# A nanobody against Mini-ribonuclease 3

The starting design was a 121-residue nanobody, seated against a mostly helical face of Mini-ribonuclease 3 from Bacillaceae. Nothing was tested at the bench, so all structures and effects on binding are predictions.

Target sequence: MKLNEVRQMKSLALAYMGDAIYEVHVRDYLIRHHYAKVNDLHQAAIKYVSAKAQAKVLREWLDSGILDEEELSIVRRGRNAKAGSVPKNTDVMTYRYSTAFEALLGFLYYAKYEQRLQELMQLAINSVEKGRQ

Starting design: QWQLVESGGGLVQAGGSLRLSCTASGFNFEIALMAWYRQTAGNEREWVAFIYNNGNLGYAKSVKGRFTISRDNAKNTVYLQMNSLKPEDTAVYYCATYARDESTGRVTLYWGQGTPVTVSS

Co-folded model of the target and the binder:
Amino acid sequence: MKLNEVRQMKSLALAYMGDAIYEVHVRDYLIRHHYAKVNDLHQAAIKYVSAKAQAKVLREWLDSGILDEEELSIVRRGRNAKAGSVPKNTDVMTYRYSTAFEALLGFLYYAKYEQRLQELMQLAINSVEKGRQ
Amino acid sequence: QWQLVESGGGLVQAGGSLRLSCTASGFNFEIALMAWYRQTAGNEREWVAFIYNNGNLGYAKSVKGRFTISRDNAKNTVYLQMNSLKPEDTAVYYCATYARDESTGRVTLYWGQGTPVTVSS
Repeated sequence: MKLNEVRQMKSLALAYMGDAIYEVHVRDYLIRHHYAKVNDLHQAAIKYVSAKAQAKVLREWLDSGILDEEELSIVRRGRNAKAGSVPKNTDVMTYRYSTAFEALLGFLYYAKYEQRLQELMQLAINSVEKGRQ
Repeated sequence: QWQLVESGGGLVQAGGSLRLSCTASGFNFEIALMAWYRQTAGNEREWVAFIYNNGNLGYAKSVKGRFTISRDNAKNTVYLQMNSLKPEDTAVYYCATYARDESTGRVTLYWGQGTPVTVSS
């Protein structure tokens, strides 16, 4: 896909792919670090991939100034993307931020910004892994 | 002019402790994500710990439970308390932050010059 085509992709399409890319990365991380037995992996992954976890990480990134101008543009569009329905019992702002988080990762994936994609996904995982258990 | 100055490194026996400091200037430390990385001879720098402005923090698995990151925004300083040190912790330790180039809008990782730590057996 050419970069101009990626820049024109709808935010929800980017978020759809970003959701999958992040899930793969989280599962790979958990398996490599011997975090849990197979039947525990699903529960462990939820702590990282949940809308609440994703939104919290994105807020930290925005507040800390670690995203560049292009990335900020993708996040703003992702927060404003309208889905047909908001998930039940989910705060609207949490949903919008998680969509923006996933749209950013989907953008980096299609734009072939592999090093940056890996960096941000690892930072997100590390942010969820607190210093105390 | 951005500056990160690490201090507190030295020689210590296994099981010992050291406290590293990094004093920052020339940027808005209060909002910055601050991090520690380390580098052993012949290897790439590896992440050790980070701390966000809101106090959220994280550790590499190899140091979790032994190292503690903290920050003092009034002093523009980030700390790394290193306890129960092992020979494997021998490295040059670097303070780091993400820095925005206002003219280009790009954000890149900026490093201090490092402070060496040697842990003898």

Numbering runs sequentially along each chain, not by an antibody scheme, and residues are the binder's unless marked as the target's.

In CDR2, F50 lay against target L123, N126 and S127, while Y52 and N56 hydrogen-bonded to target W61 and E60, respectively. In CDR3, Y98 and V107 shared target I66, and R106 paired with target D68. CDR1's L33 and the framework's W47 and K61 also made contact.

## CDR2 and the surface around target I66

Trial 1 combined I31L in CDR1 with Y59V in CDR2. I31 had grazed target D63 and S64, and Y59 had rested on target G131.

The pair was predicted to strengthen binding and became the incumbent. L31 remained peripheral, V59 met target Q133, and Y52 left target S64. A smaller residue at 59 may have suited the target's C-terminal tail, though neither change was tested alone.

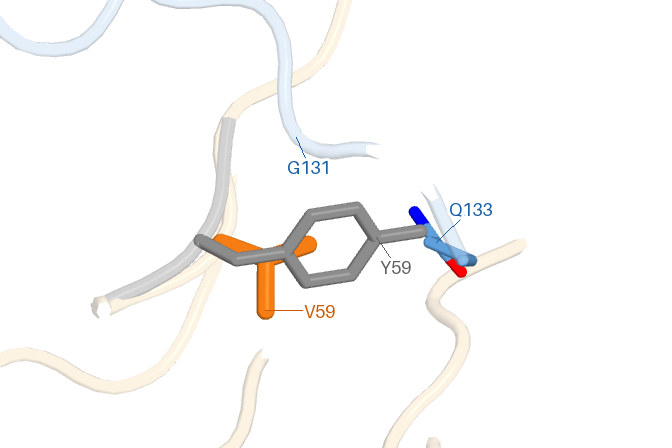
Y59V beside target G131 and Q133, with the old side chain gray, the new one orange and target residues blue. Here and below, any dashes link polar atoms that lie close in one sampled model; the text counts only contacts that most of the models share.

Trial 2 made L33T and Y52V. L33 had lightly touched target S64, I66 and L123. Y52 had packed against target E60, W61 and S127, hydrogen-bonding to the latter two.

Predicted binding weakened sharply, and the variant had no reliable placement. Valine has neither tyrosine's reach nor its hydroxyl, a plausible cause, although the more polar T33 may have contributed.

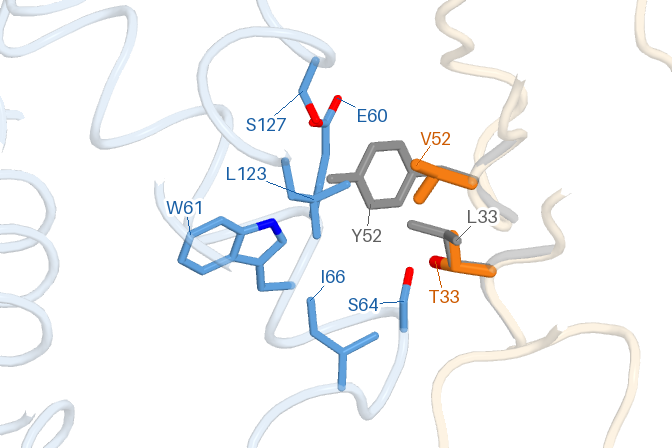
Y52V and L33T overlaid on the incumbent's pose, near target E60, W61, I66 and S127.

Trial 3 paired L31I with Y98F. L31 had skimmed target D63 and S64, while Y98 had lain on target I66 and E119 and hydrogen-bonded to that glutamate.

This was predicted to weaken binding. F98 packed more widely, adding target R116 and L123, but the hydrogen bond was gone, as was one from K61 to the backbone of target H33. Extra packing apparently could not replace the polar contacts.

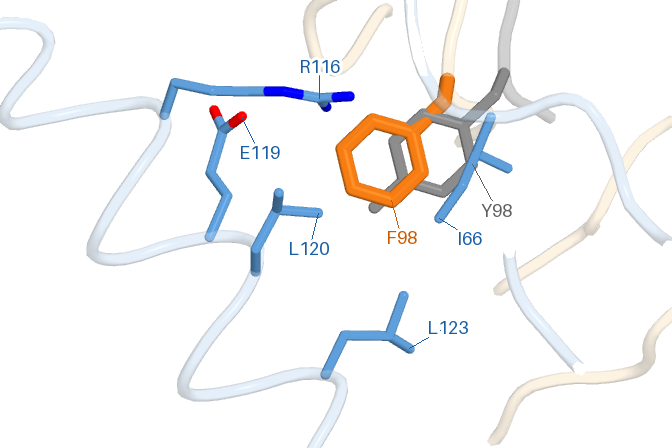
Y98F among target I66, R116, E119 and L123.

Trial 4 changed CDR3 with Y98M, R106K and V107Y. Y98 had held target I66 and E119, R106 had brushed target D68, E70 and Y113, and V107 had sat against target I66, L67 and D68.

Binding was predicted to be much weaker, and no dependable pose emerged. Losing the hydroxyl at 98 and crowding the target loop at 107 were both possible causes.

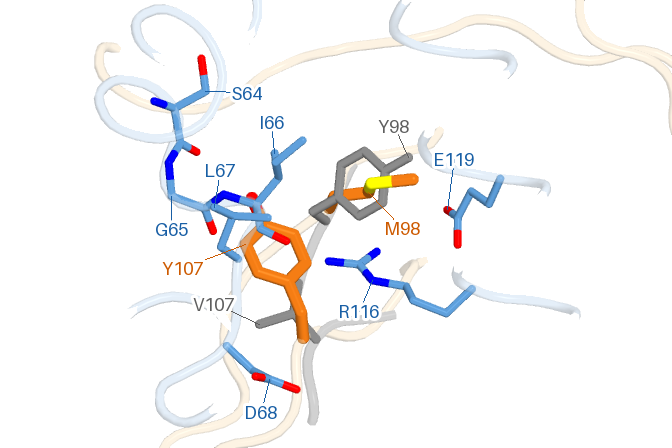
V107Y and Y98M overlaid on the incumbent's pose, near target I66, D68 and E119.

## CDR2 along the target's C-terminal end

Trial 5 brought together L31I and G58Q. Both old residues had made only glancing contact, L31 with target D63 and S64 and G58 with target N126.

The changes were predicted to weaken binding greatly, leaving the pose uncertain. Since the starting design accommodated I31, the likelier problem was a lack of room for glutamine at 58.

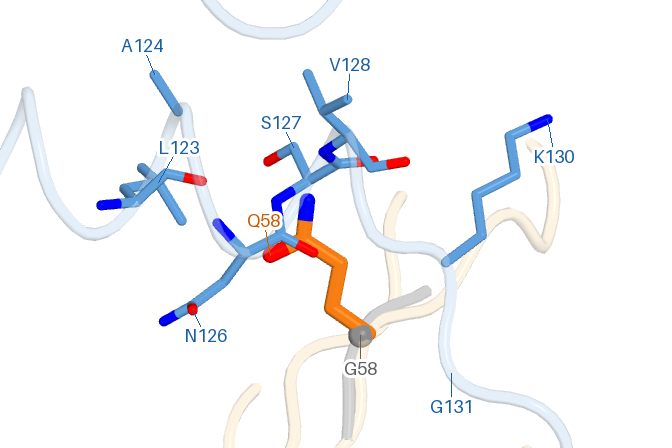
G58Q overlaid on the incumbent's pose, near target N126, S127 and K130.

Trial 6 tried G58S with V107Y. G58 had just reached target N126, and V107 had leaned on target I66, L67 and D68.

A large drop in predicted binding followed, with no settled pose. Even serine might have been too large at 58, but the tyrosine could equally have been responsible.

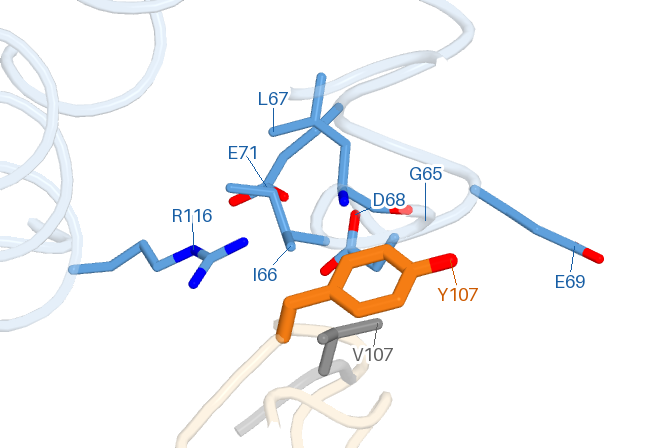
V107Y overlaid on the incumbent's pose, near target I66, L67 and D68.

Trial 7 made L31I, F50L and V59I. L31 had grazed target D63 and S64, F50 had covered target L123, N126 and S127, and V59 had touched target Q133.

Together they were predicted to strengthen binding greatly, and this design became the incumbent. L50 kept target N126 and S127. I59 packed against target G131 and formed a backbone-to-backbone hydrogen bond with target E129, which W47 now also touched. Further backbone hydrogen bonds linked I31 to target S64 and V107 to target R116. Such scattered gains suggested that the whole binder had reseated, perhaps helped by less bulk at 50, but no single change could be credited.

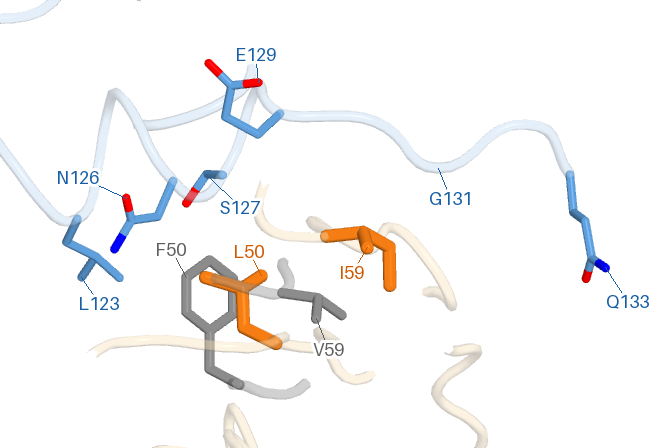
F50L and V59I beside target N126, S127, E129 and G131.

## CDR3 and CDR2 at the target's charged residues

Trial 8 combined R106K and T108R. In the incumbent, R106 had formed salt bridges with target D68 and E70, while T108 had no lasting contact.

Predicted binding was essentially unchanged, and the incumbent stayed. K106 only brushed the two acids and target Y113, and R108 found no steady partner. The salt bridges seemed to be worth little, as is common for charge pairs exposed to water.

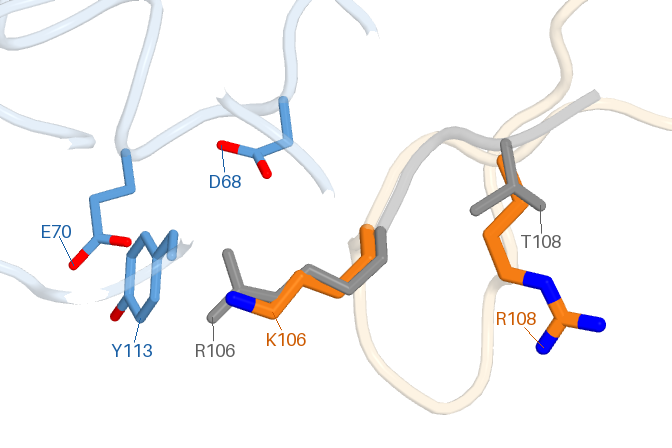
R106K and T108R with target D68, E70 and Y113.

Trial 9 introduced L50F, Y98M and T108R. L50 had contacted target N126 and S127, and T108 had been free. Y98 had packed against target I66, E119 and L123, with its hydrogen bond to the glutamate.

The set was predicted to weaken binding severely. M98 lost that bond and target I66, while F50 added target L123 and K130. I31, L33 and W47 lost their contacts with target S64, I66 and E129, respectively. The larger ring at 50, the missing tyrosine, or both had probably disturbed the seating.

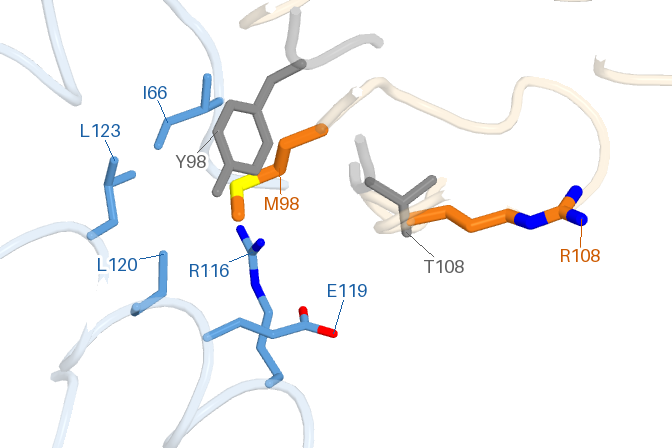
Y98M and T108R with target I66, E119 and L123.

Trial 10 paired L57P with Y98M. L57 had rested on target G131, and Y98 on target I66, E119 and L123.

Modelled binding fell steeply, and the binder could not be placed with confidence. Proline may have distorted the CDR2 backbone, compounding the removal of the tyrosine.

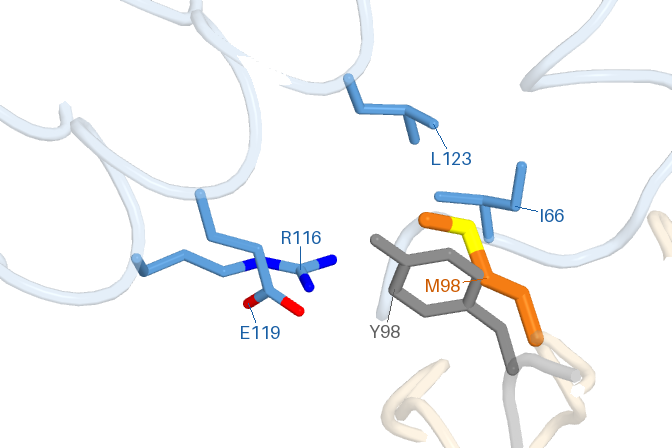
Y98M overlaid on the incumbent's pose, near target I66, E119 and L123.

Trial 11 made A32Q, N56W and R100K. A32 had skimmed target S64, and R100 target L67, D68 and E69. N56 had hydrogen-bonded to target K56, E60 and K130.

The prediction was for far weaker binding, without a trustworthy pose. N56W was the leading suspect, because an indole cannot both donate and accept hydrogen bonds as a compact amide does.

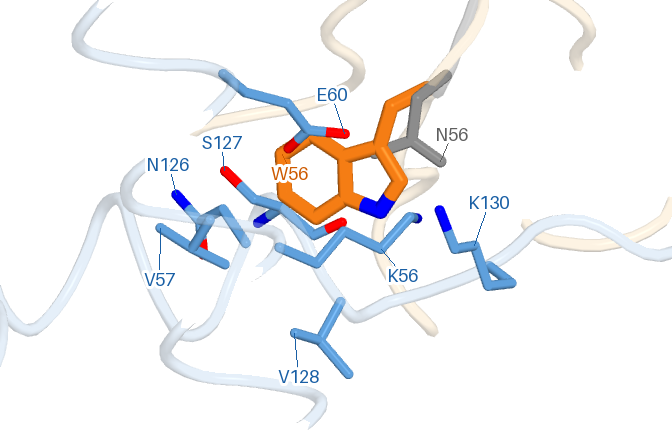
N56W overlaid on the incumbent's pose, near target K56, E60 and K130.

## The target's I66 loop and the flanking contacts

Trial 12 combined E30R, V107Y and T108R. Neither E30 nor T108 had steadily touched the target. V107 had packed against target I66 and D68, with a backbone hydrogen bond to target R116.

These changes were predicted to weaken binding greatly, and no clear pose remained. Only 107 had been in steady contact, which pointed to tyrosine's bulk, though the added positive charge could not be excluded.

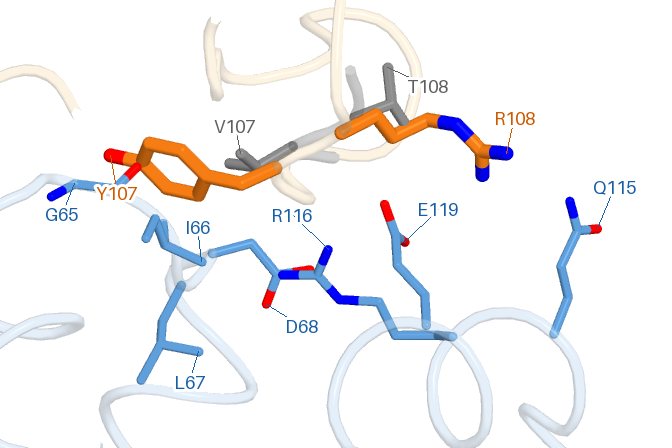
V107Y and T108R overlaid on the incumbent's pose, near target I66, D68 and R116.

Trial 13 tested L33Y, N56D and V107L. L33 and V107 had both lain on target I66, and N56 had bonded to target K56, E60 and K130.

Predicted binding was far poorer and the placement unresolved. Larger residues may have crowded target I66, and aspartate may have been repelled by target E60 despite the nearby lysines.

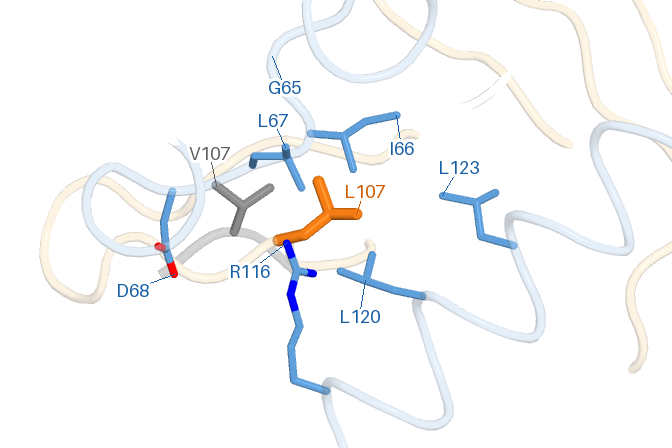
V107L overlaid on the incumbent's pose, near target I66, D68 and R116.

Trial 14 joined L57P to R106K. L57 had touched target G131, and R106 had paired with target D68 and E70.

The result was a large predicted weakening. P57 only skirted target S127, E129 and K130, and K106 hardly reached the acids. I31 lost its bond to target S64, and L33 and N56 lost packing on target I66 and E60, respectively. R106K had been tolerated in trial 8, so proline, which restricts the backbone and lacks an amide hydrogen, was the probable cause.

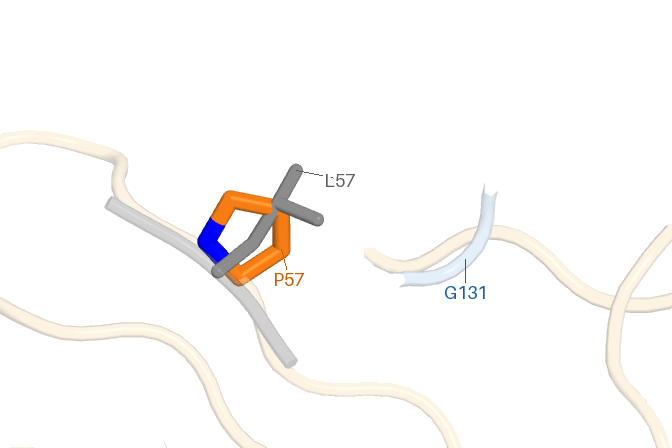
L57P beside target G131.

Trial 15 made L50F and V107Y. L50 had sat on target N126 and S127, and V107 on target I66 and D68.

Binding was predicted to weaken drastically, with no convincing pose. Either aromatic ring might have prevented a close approach.

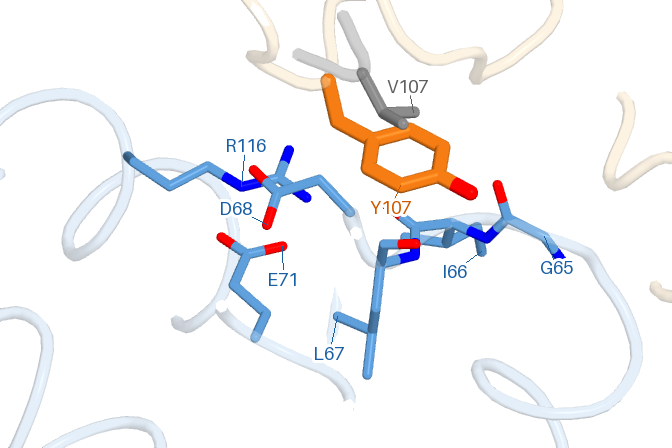
V107Y overlaid on the incumbent's pose, near target I66, D68 and R116.

Trial 16 paired V107Y with T108R. V107 had engaged target I66, D68 and R116, whereas T108 had no regular partner.

Predicted binding was again much weaker, and the new contacts were uncertain. With T108R tolerated in trial 8, this was the clearest indication that tyrosine did not fit at 107.

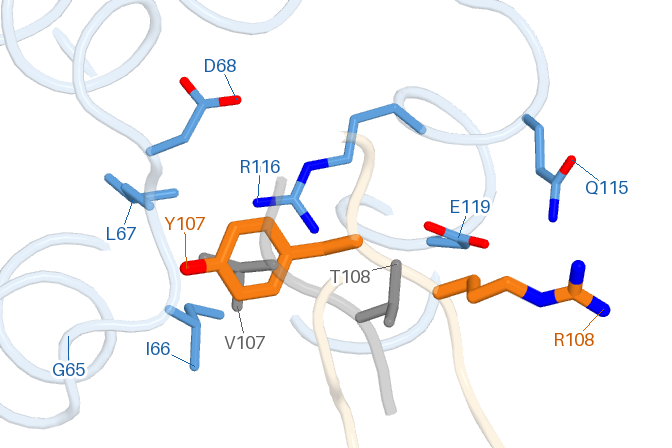
V107Y and T108R with target I66, D68 and R116.

Trial 17 introduced A32K, L50F and Y98F. A32 had grazed target S64, L50 had met target N126 and S127, and Y98 had hydrogen-bonded to target E119.

The combination was predicted to weaken binding heavily and gave no reliable pose. L50F and Y98F had each appeared in earlier setbacks, so the long, charged lysine need not have been the cause.

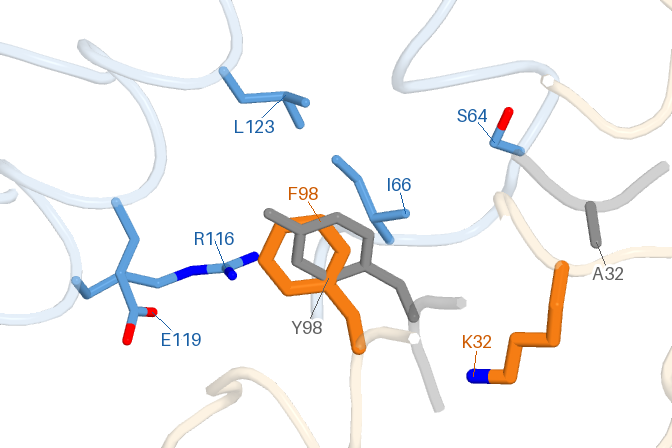
Y98F and A32K with target S64, I66 and E119.

Trial 18 made Y52F, N54K and V107H. Y52 had hydrogen-bonded to target W61 and S127, N54 had brushed target E60, and V107 had rested on target I66 and D68.

Computed binding dropped sharply, and the pose was undetermined. Removing the hydroxyl at 52 or putting a polar ring at 107 could have explained it, though the lysine's effect was unknown.

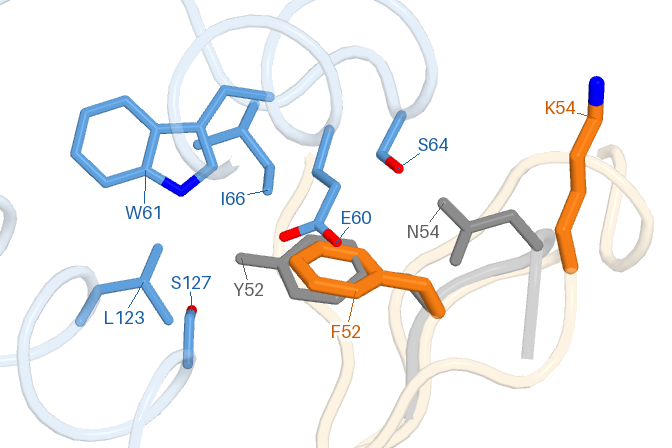
Y52F and N54K overlaid on the incumbent's pose, near target E60, W61 and S127.

## The whole interface

The best design came from trial 7 and was predicted to bind far more strongly than the start. Position 31 had returned to isoleucine, leaving F50L and Y59I as the net changes, and the modelled interface was a confident one.

Final design: QWQLVESGGGLVQAGGSLRLSCTASGFNFEIALMAWYRQTAGNEREWVALIYNNGNLGIAKSVKGRFTISRDNAKNTVYLQMNSLKPEDTAVYYCATYARDESTGRVTLYWGQGTPVTVSS

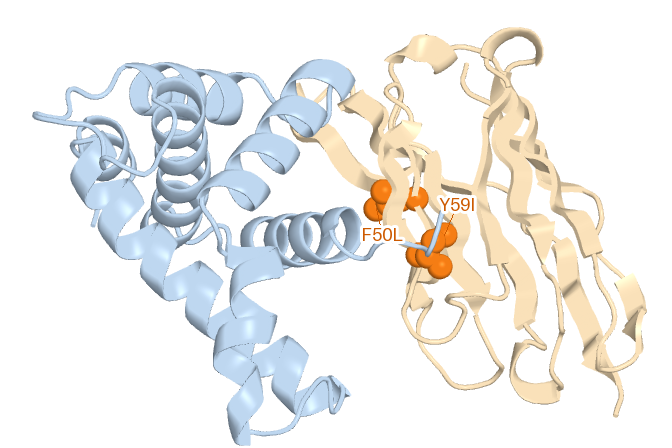
The final complex, with the target pale blue, the binder pale orange and the side chains changed by F50L and Y59I as orange spheres.

The predictions favored tyrosines that both pack and hydrogen-bond: Y52 at target W61 and S127, and Y98 at target E119. They also favored a small neutral amide at 56, among target K56, E60 and K130. Elsewhere they preferred modest aliphatic residues, with L33 and V107 on target I66, and L50, L57 and I59 along the target's C-terminal end, keeping glycine at 58. Lysine at 106 with arginine at 108 was tolerated without benefit.

The predictions argued against larger residues at 107, proline at 57, a return to phenylalanine at 50, and loss of either tyrosine's hydroxyl. Every trial combined changes, so these preferences remained inferences, best supported at 57, 98 and 107.